# Minibinder design against a DUF4919 domain-containing protein

The target is a DUF4919 domain-containing protein from Bacteroidota.

Target sequence: MKTKFLSLLVLCFISASVWAQATKNTAAIADARKRLTQIYEKDQKERSAYDAIERQYGWGAKEAQDARQKIKDMDKEHLVEVEKIISQVGGYPGKSLVGQPLDQVAFLIIQHSTDRMVHEKYLPMVTEAAQKGELDKAGVAFLTDQVKVQKKEKQIYGTQIHINNQGQKDVYPIEDEANVDQRRKQMELEPMSAYLARMGVKK

Starting binder: DEEFEKELDAVVNGAEVDADTAERLMLRLFELIKESEDVDEETKRKRRILKEKFRDYSPGEQYDEFLEAEGLLRR

The two are predicted to dock like this:
Amino acid sequence: MKTKFLSLLVLCFISASVWAQATKNTAAIADARKRLTQIYEKDQKERSAYDAIERQYGWGAKEAQDARQKIKDMDKEHLVEVEKIISQVGGYPGKSLVGQPLDQVAFLIIQHSTDRMVHEKYLPMVTEAAQKGELDKAGVAFLTDQVKVQKKEKQIYGTQIHINNQGQKDVYPIEDEANVDQRRKQMELEPMSAYLARMGVKK
Amino acid sequence: DEEFEKELDAVVNGAEVDADTAERLMLRLFELIKESEDVDEETKRKRRILKEKFRDYSPGEQYDEFLEAEGLLRR
Repeated sequence: MKTKFLSLLVLCFISASVWAQATKNTAAIADARKRLTQIYEKDQKERSAYDAIERQYGWGAKEAQDARQKIKDMDKEHLVEVEKIISQVGGYPGKSLVGQPLDQVAFLIIQHSTDRMVHEKYLPMVTEAAQKGELDKAGVAFLTDQVKVQKKEKQIYGTQIHINNQGQKDVYPIEDEANVDQRRKQMELEPMSAYLARMGVKK
Repeated sequence: DEEFEKELDAVVNGAEVDADTAERLMLRLFELIKESEDVDEETKRKRRILKEKFRDYSPGEQYDEFLEAEGLLRR
């Protein structure tokens, strides 16, 4: 009699604790979805507005300069927001947590940063997310190579293109180039030859 | 001016610069082009090099081009 009563009380406390944690997690996820939606909508709106301004006035015009500064300021603000969301939900806000297309938003804001320390800081997290199917792999391949090139190391997937001193498009050096297509396939990328053709790299 | 030409040549030849410096150099080149009736091929080459270097600081453009070239929709 007493043993059954005590076991029932323990189960009630465990159940209440699980419900409280589930409710807290649900509220955090709902908040994350709302904030990621707001970030994505503003990001797309302001970048579309910039594209229109650049087309109308030209890249060097005052109007385009002002629009680029607005984008720079927005990117810094959005990174702060994304970092808060990551802290709030305890990891990358991926497909299972926030759904598509919101699963890409945190990555997009991280990728937009011009601070290489931001890329290096978050590369492990987004790599793990992609490995778990929580984020598309192609973007992570791009960020991986971007970090490699920034560190003056050979890139892994061949995604980074530059203009050489002759003014021609060229690819940055690739680690173990003979096997690059195998690595690209693992990241759901097309063969290197198709990519280079579409990027306008002539060989 | 002499200082601009030095800085431009260094960047064209591989010197690392921050985004604000790259934009400043690009804007100066655009001003010089507007002042000239003709733009020689060397100036066009330098502009292409600077534009590509500046793209690392242009919001999302390089990433969008990558996604398009991979046959992927922008995310």

All structures and binding effects described here are computed, not measured.

## The rim of the interface and the binder's fourth helix

Q: Round 1 makes the change V12I. Val12, in the binder's first helix, only grazes target Asn165. What does a slightly larger side chain do?

A: It is predicted to be harmless, and the starting design stays. Ile12 also just grazes Asn165, while binder Phe30 trades target Trp59 for Gly60 and binder Arg48 reaches target Gly167. The added carbon seems to find little to touch.

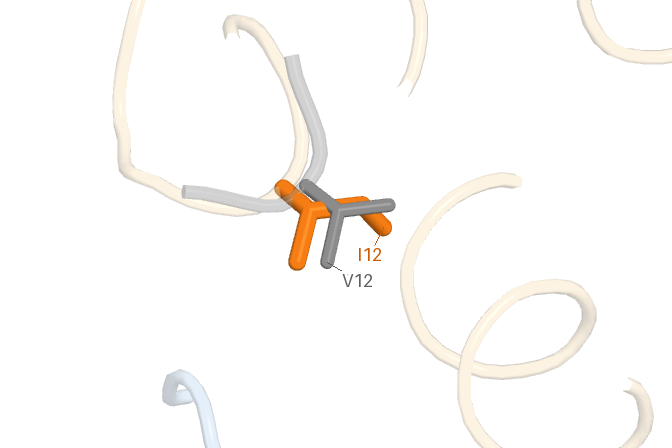
V12I, with the old side chain gray and the new one orange; target residues, blue in these close-ups, are too distant to appear. Throughout, dashed lines are the polar contacts of just the one model drawn; the text goes by what most predictions agree on, which may be fewer bonds.

Q: Round 2 tries Q62R in helix 4, where binder Gln62 rests against target Phe142. How does arginine fare?

A: The variant is predicted to bind far worse and is dropped. It has no reliable docked position, so no contacts are available to explain the result.

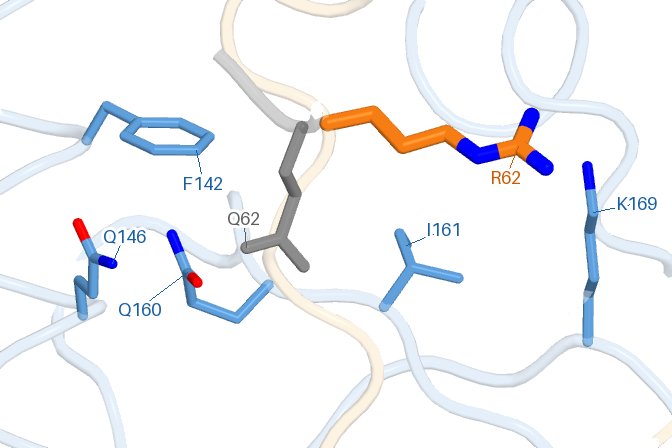
Q62R with target Phe142, Gln146, Gln160, Ile161 and Lys169.

Q: Round 3 is Y57F. Binder Tyr57, in helix 3, brushes target Thr114. Does its hydroxyl matter?

A: Predicted binding is about the same, and tyrosine stays. Phe57 brushes Thr114 just as lightly, suggesting that the hydroxyl contributes little.

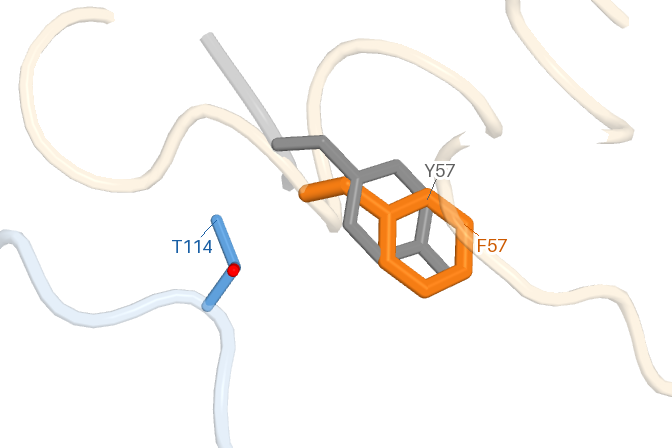
Y57F beside target Thr114.

Q: Round 4 combines M26V/A69E/R75N. Binder Met26, in helix 2, lies on target Trp59. Ala69, in helix 4, sits against target Tyr195 and Met199, its backbone hydrogen-bonded to Arg198. The binder's terminal Arg75 touches target Gln104. What follows?

A: The set is predicted to be very harmful and is discarded. The binder cannot be placed with confidence. A shorter side chain at 26 or a charge against the greasy patch at 69 could be responsible, but neither is tested alone.

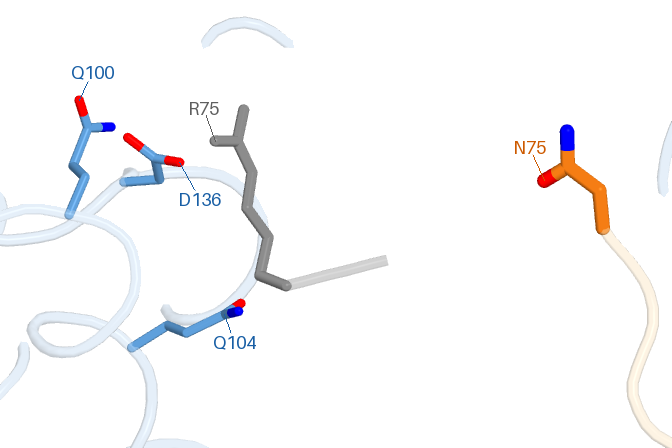
R75N, laid onto the earlier design's pose, with target Gln100, Gln104 and Asp136.

Q: Round 5 introduces E65P. Binder Glu65, in helix 4, makes only slight contact with target Met199. Can proline stand in?

A: This is a poorer predicted binder, so glutamate stays. No dependable pose emerges. Proline lacks the backbone hydrogen that helices rely on, and may distort a helix carrying much of the interface.

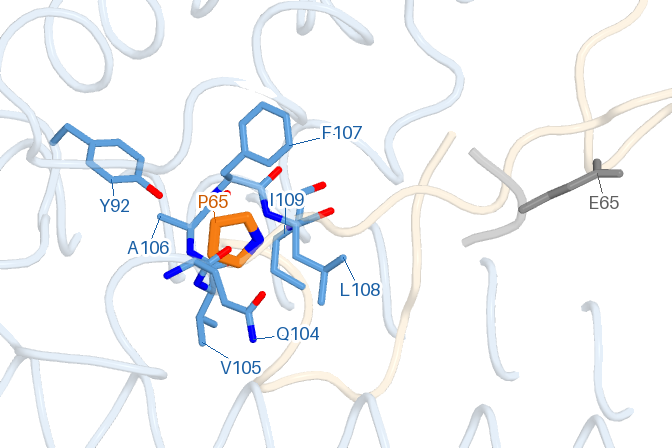
E65P, laid onto the earlier design's pose, with target Tyr92 and Gln104 through Ile109.

Q: Round 6 tests R74H in the binder's tail, where Arg74 has no lasting contact with the target. What is the effect?

A: The change is expected neither to help nor to hurt, and is not kept. His74 makes no lasting contact either, which probably explains the indifference.

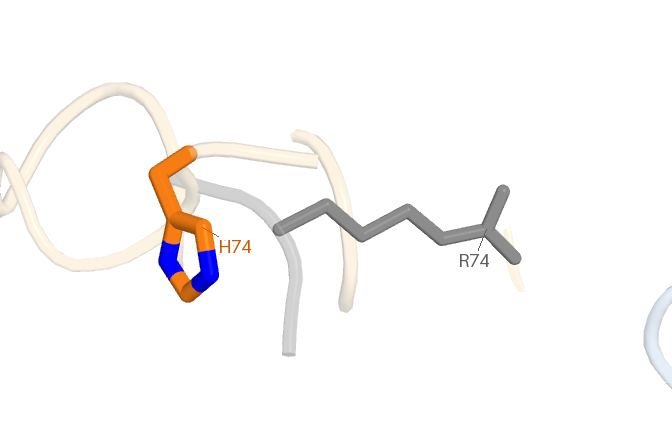
R74H, with the old binder laid onto the new pose and no target residue near enough to draw.

## Around the target's Ile163 strand

Q: Round 7 brings F30L/E52L/D56Q. Binder Phe30, in helix 2, lies on target Trp59. In helix 3, Glu52 rests on target His162 and Ile163, and Asp56 has no steady partner. How does the trio do?

A: It is predicted to bind better and becomes the best design so far. Leu30 keeps the Trp59 contact, and Leu52 sits on Ile163. Gln56 leans on His162 and hydrogen-bonds to the target backbone at Ile161 and Ile163, while binder Lys53 gains its own bond to the Ile163 backbone.

An amide can both donate and accept hydrogen bonds, which suits an exposed strand edge, and leucine suits a hydrophobic neighbor. Both may contribute, but no single change can be credited.

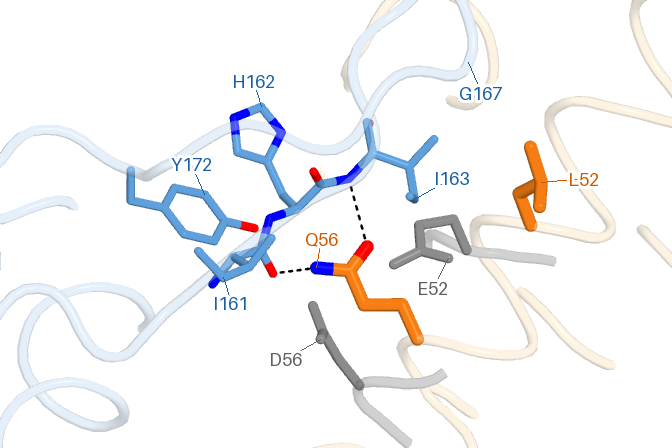
D56Q and E52L, with the old binder laid onto the new pose, beside target Ile161, His162, Ile163, Gly167 and Tyr172.

Q: Round 8 applies V12I to this updated binder, whose Val12 still grazes target Asn165. What happens in this setting?

A: The change is predicted to be helpful and joins the best design so far. Ile12 remains at the fringe of Asn165, although binder Pro59 now touches target His112. Local contacts do not explain the difference from round 1; the effect may be indirect and depend on the changes from round 7.

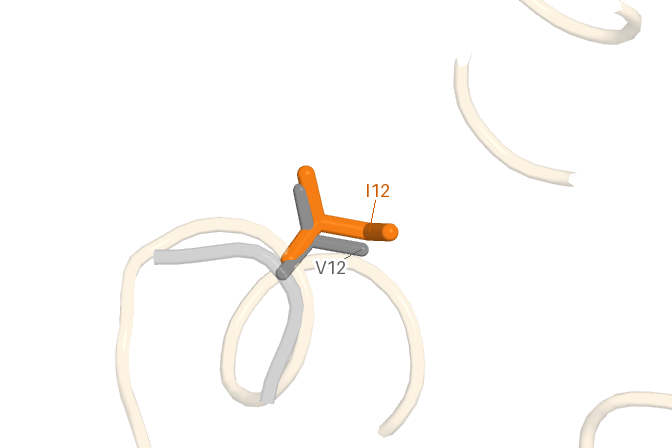
V12I, with no target residue close enough to be shown.

Q: Round 9 tries L27F/K53S/E70R. Binder Leu27, in helix 2, nestles against target Trp59, Gly60 and Gln65. Lys53 touches target Ile163 and bonds to its backbone. Glu70, in helix 4, forms a salt bridge with target Arg184, lies against Leu189 and Tyr195, and bonds to the Glu190 backbone. What is the result?

A: The variant is far less likely to bind, by the model, and is set aside. Its placement is uncertain. Arg70 could repel Arg184, Ser53 may not reach the strand, and Phe27 may crowd its site, but these effects cannot be separated.

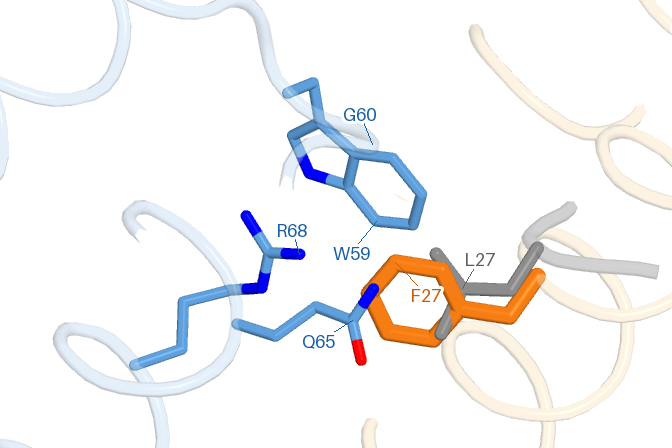
L27F with target Trp59, Gly60, Gln65 and Arg68.

Q: Round 10 makes I49S in helix 3, where binder Ile49 presses on target Gly167. Will a small polar residue serve?

A: The change is expected to hurt, so isoleucine stays. Ser49 only skims Ile163 and Gly167. Binder Arg45 loses its bond to the target's Asn165 backbone, and contacts from binder Pro59 to target His112 and binder Ala69 to target Arg198 also go. Glycine has no side chain, so the binder probably has to supply the bulk here.

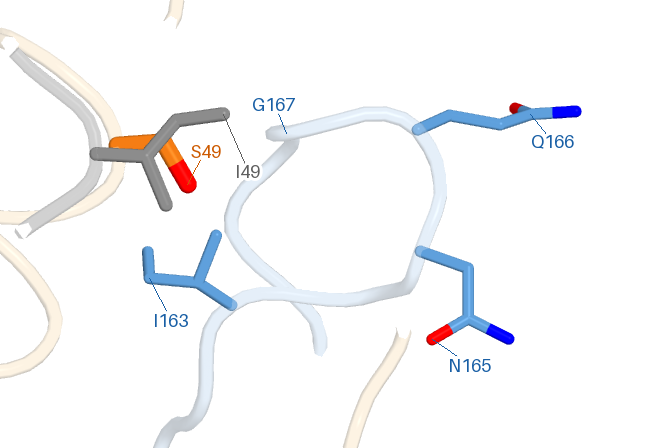
I49S with target Ile163, Asn165, Gln166 and Gly167.

## The patches at target Trp59 and Phe142

Q: Round 11 combines E23W/M26I/R45S. Binder Glu23, in helix 2, touches target Trp59 and forms salt bridges with Arg68 and Lys72. Met26 lies on Trp59, and Arg45, in helix 3, bonds to the target's Asn165 backbone. How does this set fare?

A: It gives a much poorer predicted binder and is not kept. The pose shifts. Trp23 touches Trp59, Gln65 and Arg68 without salt bridges, Ile26 stays on Trp59, and Ser45 has no steady partner. Binder Ser58 and Pro59 gain contacts, but Leu27 and Leu30 leave Trp59. The bulky ring may displace them, though it is not tested alone.

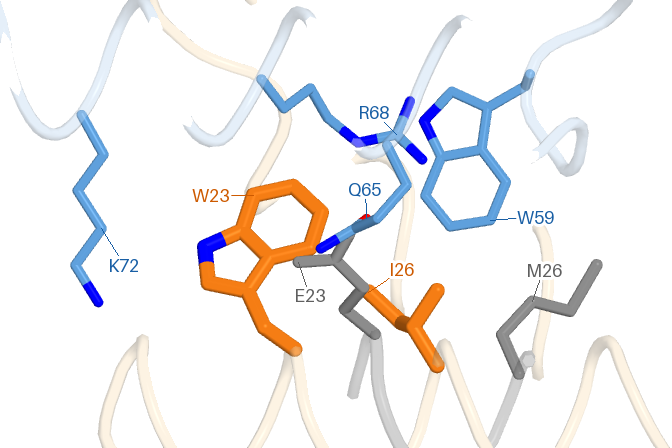
E23W and M26I with target Trp59, Gln65, Arg68 and Lys72.

Q: Round 12 shortens side chains with E23D/Y63A/E70D. Binder Glu23 pairs with target Arg68 and Lys72, and Glu70 with target Arg184. Tyr63, in helix 4, sits among target Phe107, Leu108, Gln111, Gly139 and Phe142. What does trimming them do?

A: The set is predicted to be harmless, and the best design so far is unchanged. Asp23 keeps the Arg68 salt bridge, but Ala63 only brushes Phe142, and Asp70 hardly reaches target Ala138 and Leu189. The pose shifts, bringing binder Glu16, Leu52 and Lys53 to target Tyr172, Gly167 and Asn165, respectively. These new contacts may offset the losses.

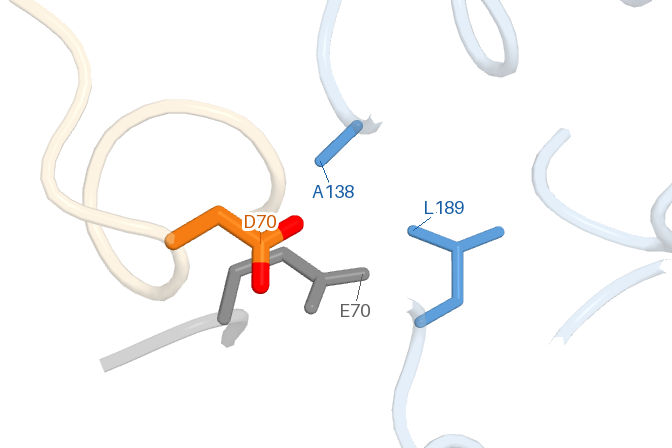
E70D, with the old binder laid onto the new pose, beside target Ala138 and Leu189.

Q: Round 13 is F54Q/Q62A/A69Q. Binder Phe54, in helix 3, lies against target Trp59 and Arg68, Gln62 against target Phe142, and Ala69 against target Tyr195, Arg198 and Met199. What comes of it?

A: The variant is predicted to bind worse and is dropped. Gln54 keeps only Trp59, Ala62 hardly touches Phe142, and Gln69 preserves alanine's contacts. A more polar residue beside Trp59 or lost bulk at 62 may be the cost, but the round cannot tell which.

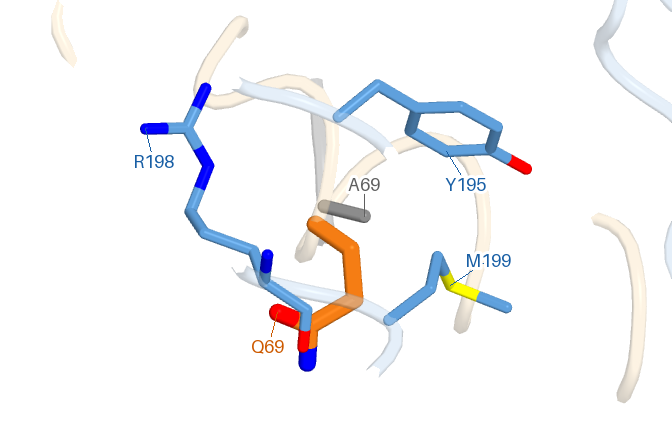
A69Q with target Tyr195, Arg198 and Met199.

Q: Round 14 tests Y63T alone. Binder Tyr63 occupies the site formed by target Phe107, Leu108, Gln111, Gly139 and Phe142. How does threonine compare?

A: It is predicted to be harmful, and tyrosine stays. Thr63 hydrogen-bonds to Gln111 and touches Phe142 but leaves the rest of the site, while binder Phe66 loses target Leu189. The ring probably fills this largely hydrophobic space better. Alanine's tolerance in round 12 came with other changes and a shifted pose, so that need may depend on how the binder sits.

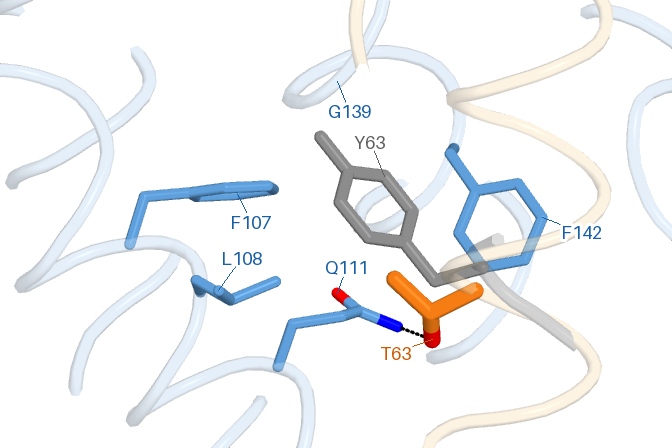
Y63T with target Phe107, Leu108, Gln111, Gly139 and Phe142.

## Along the binder's third and fourth helices

Q: Round 15 reverses a charge with K53E. Binder Lys53 rests on target Ile163 and bonds to its backbone. What does glutamate do?

A: The change is expected to hurt badly and is discarded. Glu53 leaves Ile163 and only brushes target Tyr172. Binder Ile49 loses target Gly167, and binder Glu70 ends up near the like-charged target Glu190. Glutamate cannot donate a hydrogen bond to a backbone carbonyl, so a long donor seems important, consistent with round 9, which also replaced this lysine.

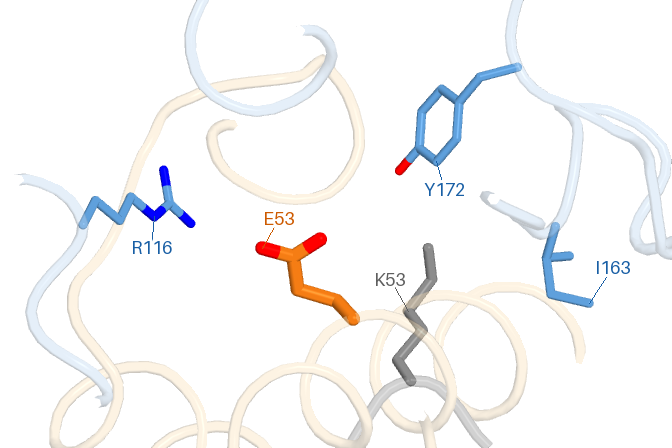
K53E with target Arg116, Ile163 and Tyr172.

Q: Round 16 tries E65D. Binder Glu65 now forms a salt bridge with target Lys169 and lies against Met199. Does its length matter?

A: The variant is about as likely to bind, by the model, and glutamate stays. Asp65 keeps Met199 but loses the salt bridge, and binder Arg45 releases target Asn165. The bridge seems dispensable, which supports a backbone explanation for proline's effect in round 5.

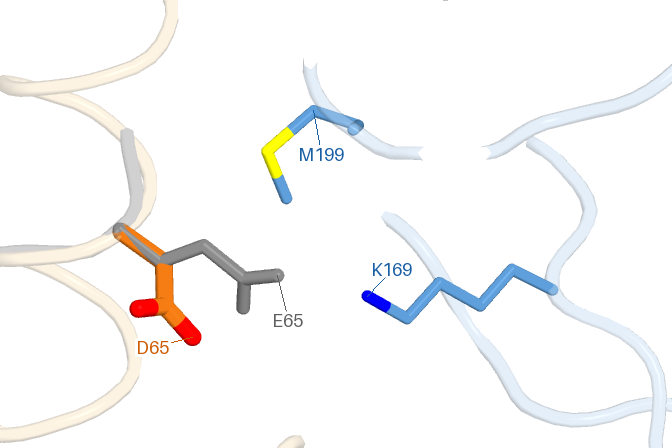
E65D with target Lys169 and Met199.

Q: Round 17 makes F54M, replacing the binder ring that touches target Trp59 and Arg68. How does a flexible hydrophobic residue do?

A: Predicted binding holds level, and the change is not kept. Met54 retains Trp59 but not Arg68, while binder Glu16 and Leu52 reach target Tyr172 and Gly167. An aromatic ring appears unnecessary here.

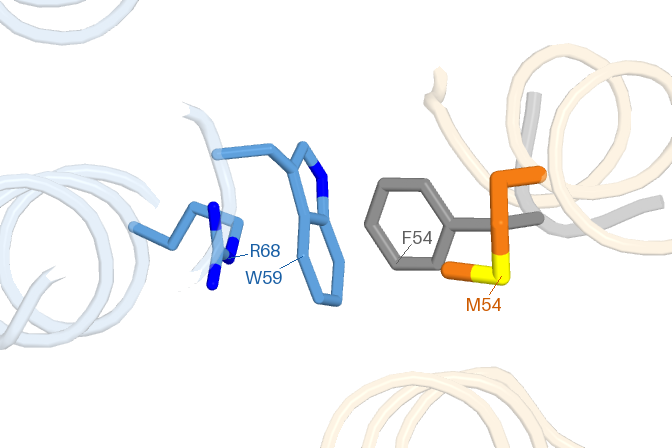
F54M with target Trp59 and Arg68.

Q: Round 18 applies Q62R to the best design so far, in which Gln62 still rests on target Phe142. What is the outcome on this background?

A: The variant is predicted to bind far better and is kept. Arg62 itself only grazes Phe142. Elsewhere, binder Arg55 forms a salt bridge with target Glu54, binder Ala19 meets target Thr114, and binder Glu16 bonds to target Tyr172. Binder Phe54 leaves target Trp59 and Arg68, and binder Glu23 lets go of target Lys72.

Arginine's own contacts do not explain the gain. Given round 2, it may encourage a reseating that depends on the changes from rounds 7 and 8.

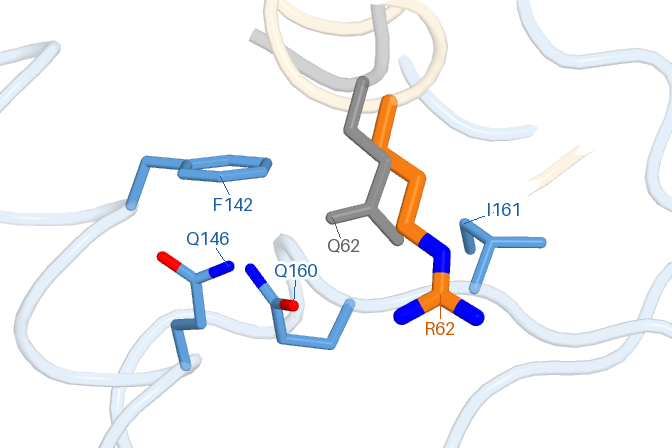
Q62R with target Phe142, Gln146, Gln160 and Ile161.

## What this target wants from a binder

The best design overall carries V12I/F30L/E52L/D56Q/Q62R. It is predicted to bind far better than the start, and its interface is modelled with confidence.

Final binder: DEEFEKELDAVINGAEVDADTAERLMLRLLELIKESEDVDEETKRKRRILKLKFRQYSPGERYDEFLEAEGLLRR

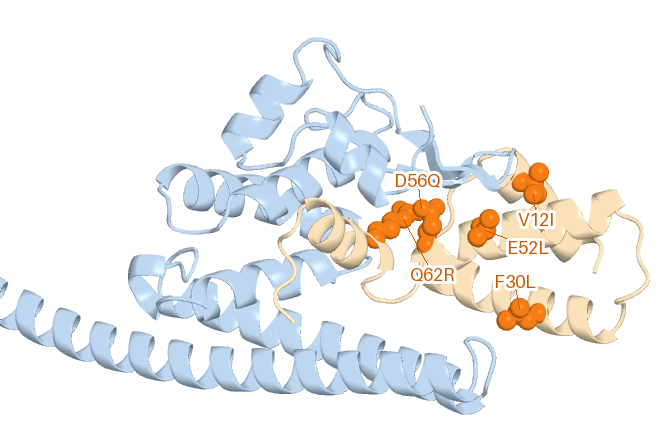
The final complex, with the target pale blue, the binder pale orange and side chains that differ from the start as orange spheres.

Along the target's Ile161 to Gly167 stretch, the predictions favor hydrophobic bulk at binder positions 49 and 52 and long hydrogen-bond donors at 53 and 56. Single changes support Ile49 and Lys53; Leu52 and Gln56 are supported only as part of a set.

Around target Trp59, the favored design uses hydrophobic Met26, Leu27 and Leu30, flanked by acidic Asp20 and Glu23 facing target Lys72 and Arg68. On binder helix 4, aromatic Tyr63 and Phe66 cover the surface around target Phe142, Ala69 lies against target Tyr195 and Met199, and Glu70 pairs with target Arg184. Binder Ile12 and Arg62 are favored only in the later designs, so a change is worth retesting once its surroundings differ.

The predictions argue against an acid at binder position 53, serine at 49, threonine at 63 and proline at 65. With less certainty, since they come only in combinations, they also disfavor a bulky ring at 23 and a positive charge at 70.